# Fitting a nanobody to an XRE family regulator

The starting design is a 126-residue nanobody that sits against a helix and neighbouring loops of its target, an XRE family transcriptional regulator from the Bacillus cereus group.

Target sequence: MAKLNTQRAKQIRLQLGYSQEEVAKHLECTKGSYCQMELGYRQPSLEKLGRLSKLYKVSTDELLEIS

Starting design: EVQLLESGGGLVQAGDSLRLSCAASGRTFSLLAMGWFRQAPGKEREFVAAITAVVGRTYYADSVKGRFTISRDNAKNTVYLQMNSLKPEDTAIYYCAALNYVEPTSGGYEIKVDYWGQGTQVTVSS

Predicted complex (target, then binder):
């Protein structure tokens, strides 16, 4: 089962210097929705995952946990 | 793997300026958050400044805010620390660091360091 790697996503955001609000704008969602994704309470859609991969300049498999 | 090499340290007098450089080797410097720490004799290593990768957001310890400026040149894989209005209290070994993350908190910053440089000595005489 694939899900967002929340530790890795937060790490990349902080390394690049984005606020959660800035990321949410790029994903076309609310800050709260992105916050829930980064906490693991919500999963990004495939479209949002692709946008996140582009913004963070990493492949989607780096952003995912696959069990 | 990232290797870090500091340069630019030396002996200066109070009120002088000095610029430290840190050359990074290895992959993906443009995606790394970078920082400077220092360790005075008999003290623990302390945070000085950090700069994030893409956004280039900067963070400073209160003791250096307004006097020190961190910057980066991704084309040269180099991070700089411009130190102005130096005081004897700034005497320390200065370490470049590649950061796993840097995050502001209510009490300062939460920082995890992945790689350290060897350090360069800065001595400020009165």
């Amino acid at each position: 089962m694939a899900k967002l790697n929340t530790q890795r996503a937060k790490q990349i955001r902080l390394q690049l210097g984005y606020s959660q609000e800035e990321v949410a704008k790029h994903l076309e969602c609310t800050k709260g929705s992105y916050c829930q994704m980064e906490l693991g309470y919500r999963q990004p859609s495939l479209e949002k995952l692709g946008r996140l991969s582009k913004l963070y300049k990493v492949s989607t498999d780096e952003l995912l946990e696959i069990s | 793997e990232v290797q870090l090499l500091e340069s630019g340290g030396g002996l200066v007098q109070a009120g002088d300026s000095l610029r430290l450089s840190c050359a990074a080797s290895g992959r993906t410097f443009s995606l790394l958050a970078m920082g400077w720490f220092r360790q005075a004799p008999g003290k623990e290593r302390e945070f000085v400044a950090a700069i994030t990768a893409v956004v280039g957001r900067t963070y400073y310890a209160d003791s250096v805010k307004g006097r020190f400026t961190i910057s980066r040149d991704n084309a040269k894989n180099t991070v700089y620390l411009q130190m102005n209005s130096l005081k004897p209290e700034d005497t320390a070994i200065y370490y470049c660091a590649a950061l796993n993350y840097v995050e502001p908190t209510s009490g300062g910053y939460e920082i995890k360091v992945d790689y350290w440089g060897q350090g360069t000595q800065v001595t400020v005489s009165s």

Residues are numbered sequentially along each chain, not by an antibody scheme. In the binder's CDR1, L31 rests on target K57 and A33 on target Q15. CDR2 follows target residues Q15 to Y18, forming backbone hydrogen bonds, while its R57 pairs with target E22. CDR3 meets target K10, Q11, L14 and Q15. All structures and binding effects here are computed, by modelling interfaces and evaluating them, rather than measured.

## Design 1

The predicted verdict on T to I at position 52 with V to I at position 55 is greatly reduced binding. In the starting design, binder T52 lies against target G17, and binder V55 covers target L16, G17 and Y18. The variant cannot be placed reliably. Crowding against this loop is one possible cause, and the starting design remains the current lead.

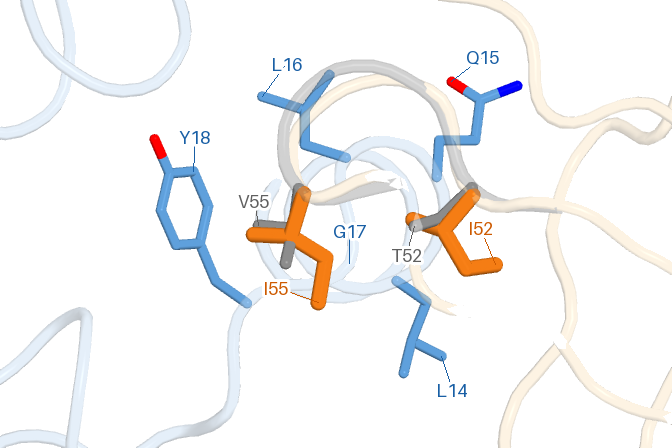
T to I at position 52 and V to I at position 55 are overlaid on the earlier pose, with old side chains gray, new ones orange and target L14 to Y18 blue. Only one of the repeated predictions is pictured each time, with dashes for its possible hydrogen bonds; the text counts only contacts that most of the models share.

## Design 2

Relative to the current lead, L to S at position 99 with N to Y at position 100 is predicted to weaken the association greatly. Both original residues hydrogen-bond to target Q15 through their backbones, and binder N100 also bonds to target Q11. No dependable pose emerges, perhaps because the substitutions reshape this part of CDR3. Neither is kept.

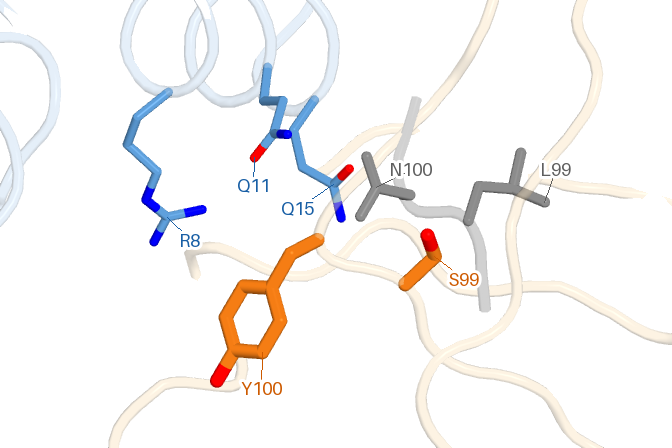
L to S at position 99 and N to Y at position 100 appear beside target R8, Q11 and Q15.

## Design 3

L to R at position 31 with L to E at position 32 is computed to be affinity-enhancing. Where binder L31 simply rests on target K57, R31 also reaches target L16 and hydrogen-bonds to the backbone of target Y56. Binder E32 settles against target Q15, which the leucine only grazes.

These gains apparently outweigh the arginine's nearness to positively charged target K57, and the packing lost by binder A33 on target Q15 and binder N100 on target Q11. Both substitutions carry forward in the new lead, though their separate contributions are unknown.

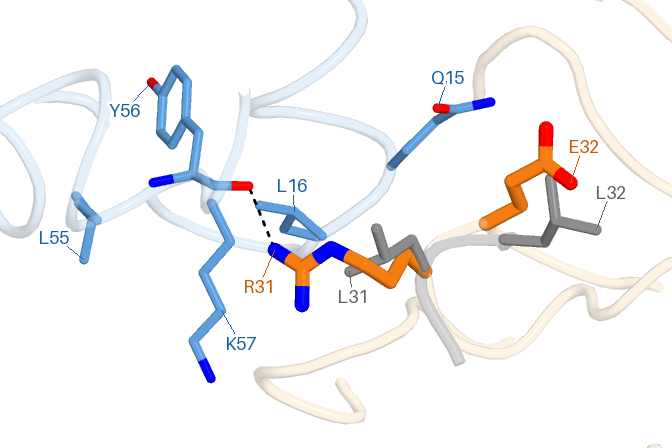
L to R at position 31 and L to E at position 32 appear with target Q15, L16, Y56 and K57.

## Design 4

Given V to T at position 55 and R to S at position 57, binding is expected to be much diminished. Binder T55 adds hydrogen bonds to the target backbone at L16 and G17 but stops packing against L16. Binder S57 loses the arginine's salt bridge to target E22 and its bond to the target G17 backbone. The new polar contacts seem poor compensation, and the lead stands.

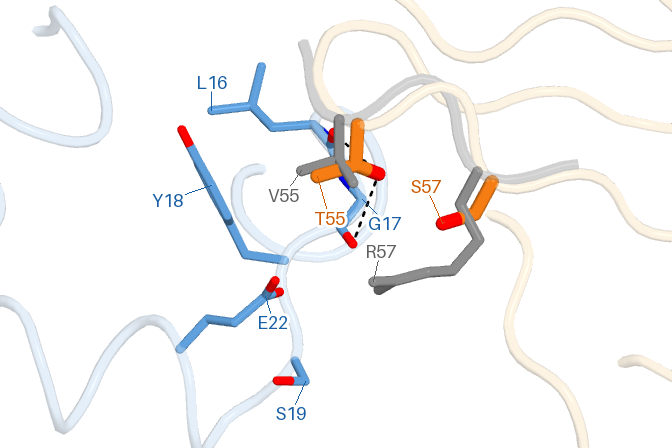
V to T at position 55 and R to S at position 57 are shown with target L16 to S19 and E22.

## Design 5

With A to P at position 33 and E to D at position 103, predicted binding comes out weaker than for the current lead. Binder P33 gains packing against target Q15, but D103 loses the salt bridge to target K10, plausibly because aspartate has less reach than glutamate. Binder R31 also slips off target L16 and K57. The pair is dropped.

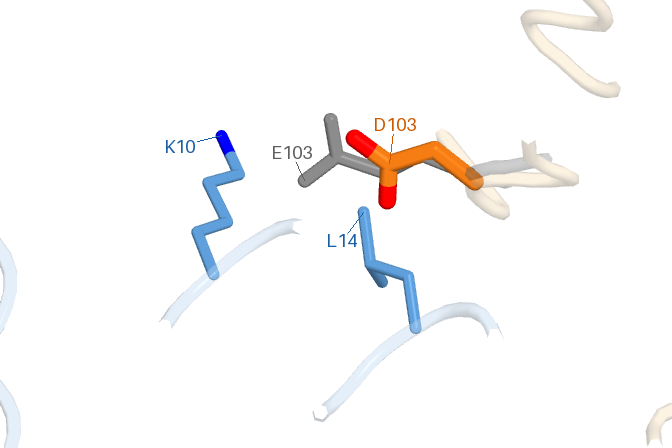
E to D at position 103 is shown with target K10 and L14.

## Design 6

With R to G at position 31 and R to A at position 57 in place, the modelled target is engaged far worse than by the current lead. The variant has no reliable placement. Removing the side chains that reach target Y56 and E22 probably loosens both CDR1 and CDR2, and the arginines stay.

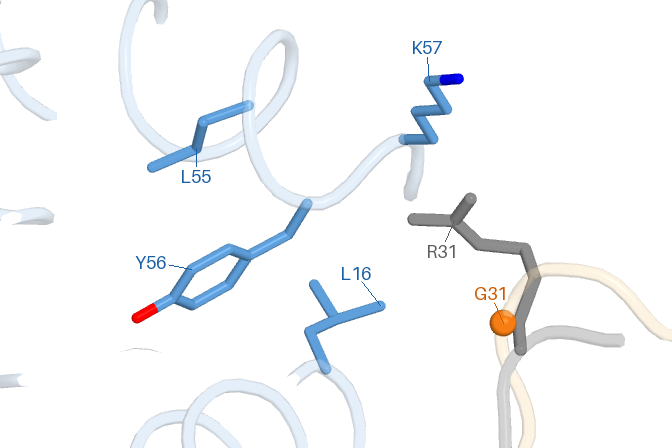
R to G at position 31 appears beside target L16, Y56 and K57.

## Design 7

The computed verdict on A to P at position 53 with L to I at position 99 is sharply reduced binding. In the current lead, both positions bond to target Q15 through their backbones. Proline lacks an amide hydrogen and restricts backbone shape, so it could disrupt this pairing, but no trustworthy pose is available to confirm that. Neither substitution is retained.

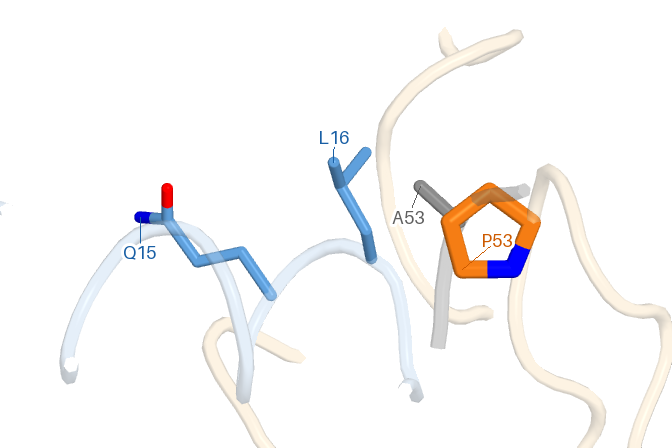
A to P at position 53 is drawn with target Q15 and L16.

## Design 8

Compared with the current lead, R to M at position 31 with L to I at position 99 greatly weakens the predicted association. Methionine cannot donate arginine's side-chain hydrogen bond to the target Y56 backbone, and β-branched isoleucine may disturb the binder backbone facing target Q15. The pose is uncertain, so both explanations are tentative. The lead is unchanged.

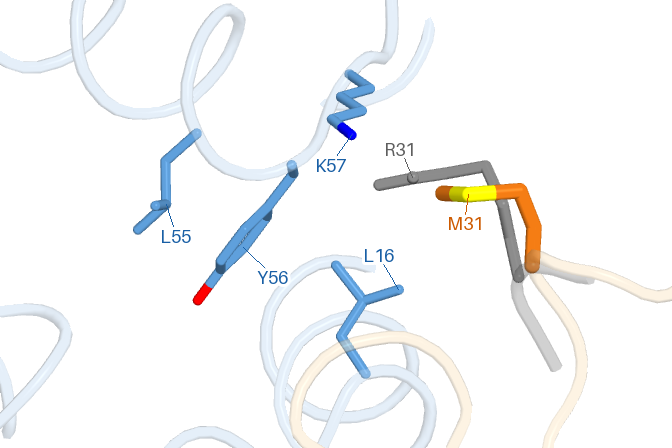
R to M at position 31 is shown with target L16, Y56 and K57.

## Design 9

T to L at position 52 with N to S at position 100 is predicted to be strongly affinity-reducing. No convincing complex results. Leucine may fit poorly where threonine meets target G17, while serine may fall short of asparagine's hydrogen bond to target Q11. Both are discarded.

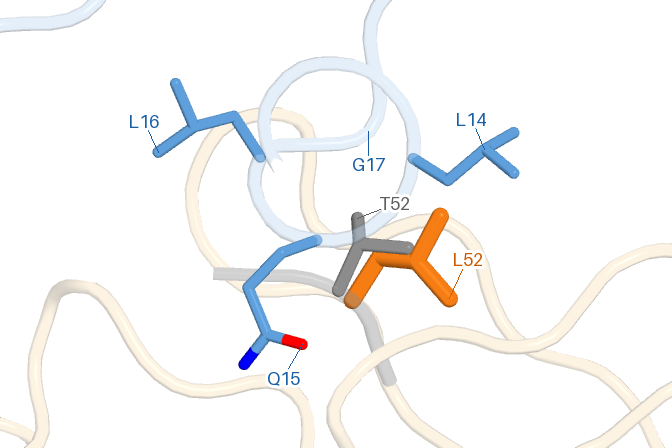
T to L at position 52 appears alongside target L14 to G17.

## Design 10

Given E to Y at position 32 and N to L at position 100, expected binding is greatly diminished. Binder Y32 only brushes target Q15, and binder L100 touches target Q11 without the asparagine's hydrogen bonds to Q11 and Q15. Binder R31 gains a salt bridge to target E62 but loses its hold on target L16 and Y56. The new charge pair evidently cannot offset the losses, and the lead holds.

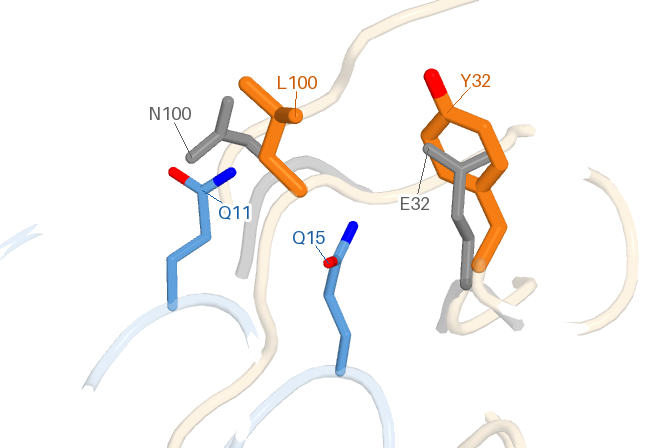
E to Y at position 32 and N to L at position 100 are drawn with target Q11 and Q15.

## Design 11

With L to Y at position 99 and E to F at position 103, computed binding comes out far weaker than for the current lead. Binder Y99 preserves the backbone bond to target Q15. Binder F103 still lies on target L14 but cannot form the salt bridge to target K10, a likely cost. Binder R31 also loses its contacts with target Y56 and K57. Neither substitution advances.

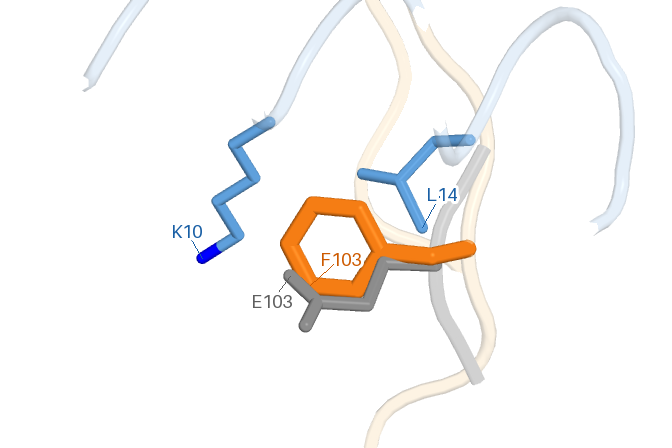
E to F at position 103 appears with target K10 and L14.

## Design 12

With T to N at position 52 and R to H at position 57 in place, predicted engagement is far poorer than for the current lead. Both original residues contact target G17, and the variant finds no clear pose. Histidine, shorter and mostly uncharged, is probably a poor partner for target E22, though the asparagine may also contribute. The lead stays.

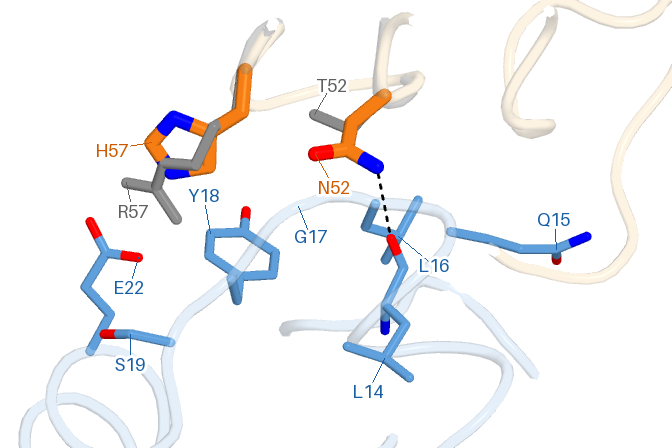
T to N at position 52 and R to H at position 57 appear with target L14 to S19 and E22.

## Design 13

The predicted verdict on R to K at position 57 with N to S at position 100 is much reduced binding. Binder K57 keeps the bond to the target G17 backbone but loses the salt bridge to target E22, suggesting that positive charge alone is insufficient. Binder S100 touches target Q11 without the former hydrogen bonds to Q11 and Q15. These seemingly conservative substitutions are dropped.

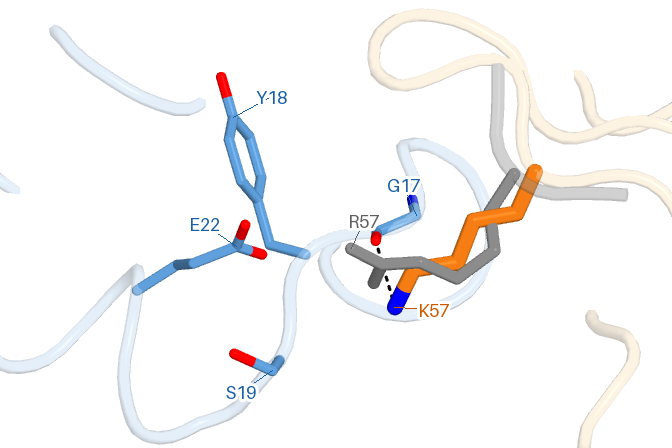
R to K at position 57 is shown with target G17 to S19 and E22.

## Design 14

Relative to the current lead, N to G at position 100 with Y to E at position 101 greatly weakens the modelled association. In the lead, binder N100 bonds to target Q11 and Q15, while Y101 skims target L14. The variant's placement is unresolved. Glycine may make the loop too flexible, and glutamate may suit a nonpolar neighbour poorly. Neither is adopted.

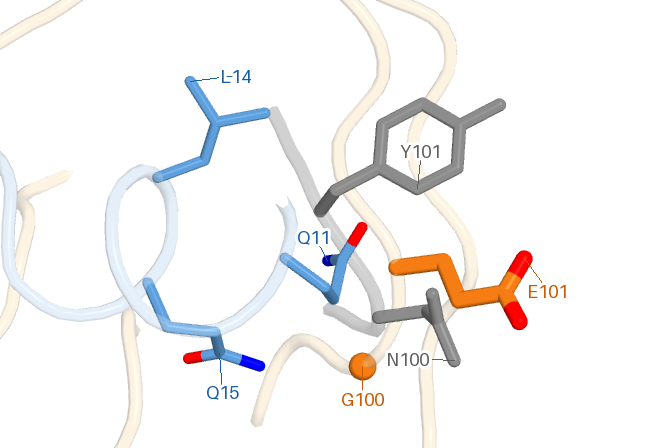
N to G at position 100 and Y to E at position 101 appear beside target Q11, L14 and Q15.

## Design 15

E to K at position 32 with Y to M at position 101 is computed to be affinity-reducing. Binder K32 makes only glancing contact with target Q15, where glutamate packs, and binder M101 meets target L14 as lightly as tyrosine does. The looser packing may matter, but the contacts explain little here. The lead is retained.

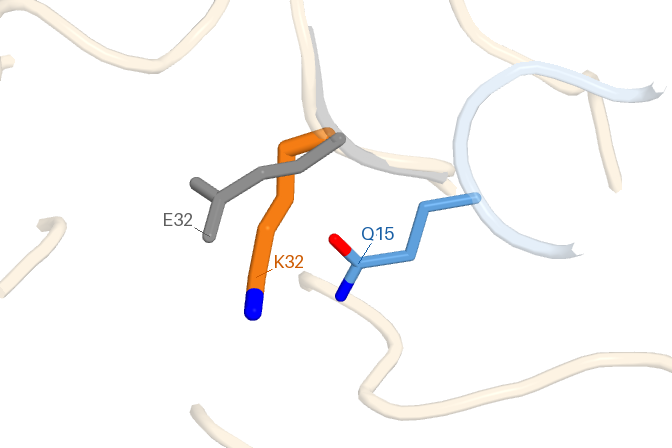
E to K at position 32 is drawn with target Q15.

## Design 16

Given A to Q at position 53 and V to Q at position 102, binding is expected to fall steeply. Binder A53 nestles against target L16 while pairing backbones with target Q15, whereas binder V102 hardly meets target L14. Crowding at position 53 is a reasonable inference, although the variant yields no reliable pose. Both substitutions are set aside.

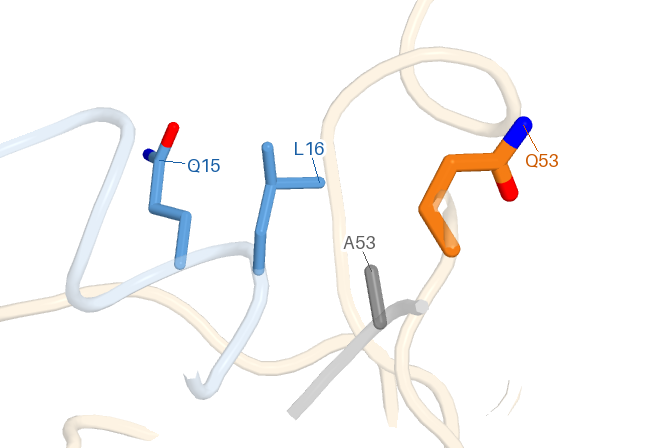
A to Q at position 53 appears with target Q15 and L16.

## Design 17

With R to T at position 57 and N to K at position 100, predicted binding comes out far weaker than for the current lead. Binder T57 loses the links to target G17 and E22, merely grazing G17. Binder K100 keeps the backbone bond to target Q15 but none to Q11. Binder E32 and V55 also lose packing on target Q15 and L16, respectively, suggesting wider loosening. The lead stands.

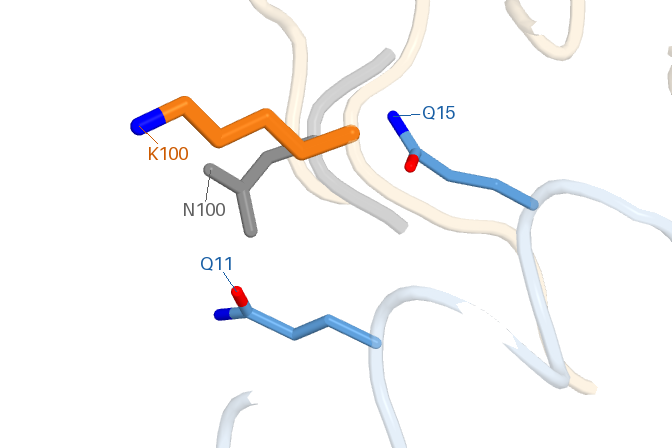
N to K at position 100 is shown with target Q11 and Q15.

## Design 18

With V to W at position 54 and V to L at position 55 in place, the target is predicted to be engaged better than by the current lead. Binder V54 packs only against target L16, whereas W54 extends across target L16, Y56 and K57. Binder L55 gives up packing on target L16 but still covers G17 and Y18, and both positions keep their backbone bonds to target L16.

Binder R31 no longer packs against target L16 or K57 and escapes the nearby like charge. The broad, uncharged indole plausibly suits this patch better, although its effect is not isolated from the leucine's. Both substitutions enter the new lead.

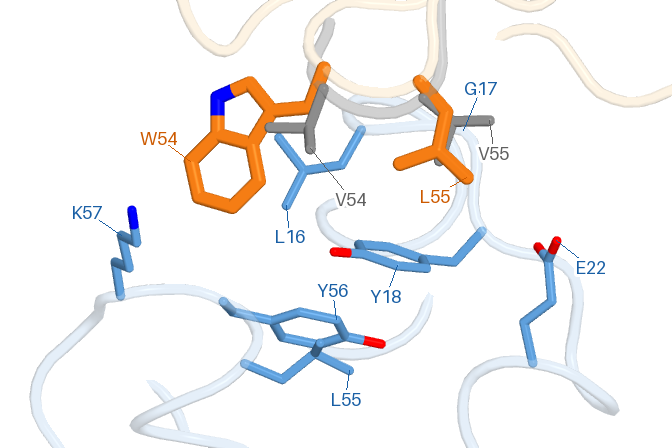
V to W at position 54 and V to L at position 55 appear with target L16 to Y18, Y56 and K57.

## Design 19

The computed verdict on L to R at position 55 with E to V at position 103 is greatly reduced binding. Arginine brings charge to where binder L55 covers target G17 and Y18, and valine removes the partner of target K10. Either could be responsible, and no dependable pose distinguishes them. Neither is kept.

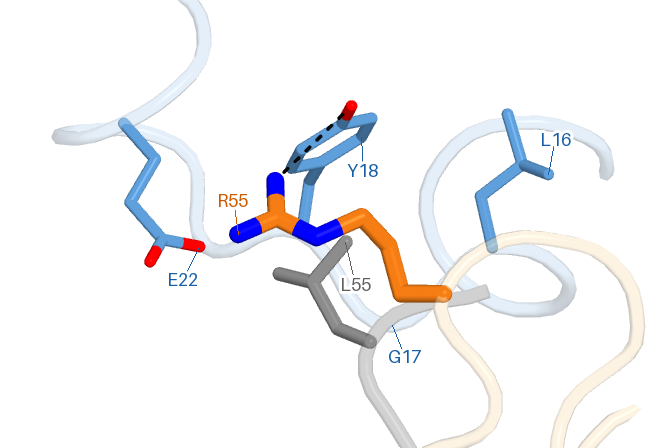
L to R at position 55 is drawn with target L16 to Y18 and E22.

## What this target wants from a binder

The best overall is design 18, with a confidently modelled interface and predicted binding far better than the start's. It carries L to R at position 31, L to E at position 32, V to W at position 54 and V to L at position 55.

Final design: EVQLLESGGGLVQAGDSLRLSCAASGRTFSREAMGWFRQAPGKEREFVAAITAWLGRTYYADSVKGRFTISRDNAKNTVYLQMNSLKPEDTAIYYCAALNYVEPTSGGYEIKVDYWGQGTQVTVSS

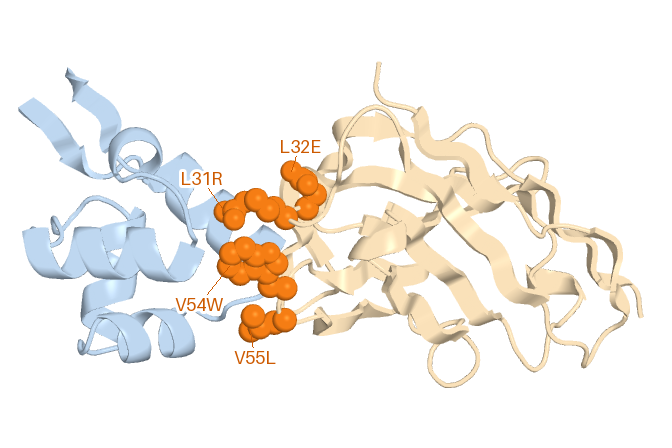
The whole final complex shows the target in pale blue, the binder in pale orange and side chains that differ from the start as orange spheres.

The predictions favor a binder whose positions 53 to 55 pair backbones with target Q15 and L16. They favor compact residues at binder positions 52 and 53, a broad aromatic at 54 to cover target L16, Y56 and K57, and an aliphatic residue at 55 over target G17 and Y18.

Around this core, they favor polar side chains of suitable reach: binder R31 for the target Y56 backbone, binder R57 for target G17 and E22, binder N100 for target Q11, and binder E103 for target K10. The backbones of binder L99 and N100 hold target Q15, while binder Y101 and E103 cover target L14.

Because substitutions come in pairs, single-position preferences remain inferences. With that caution, the predictions disfavor enlarging binder positions 52 or 53, putting proline at 53 or a polar residue at 55, replacing L99 or N100, and giving up the salt bridges of binder R57 and E103, even for residues of the same charge.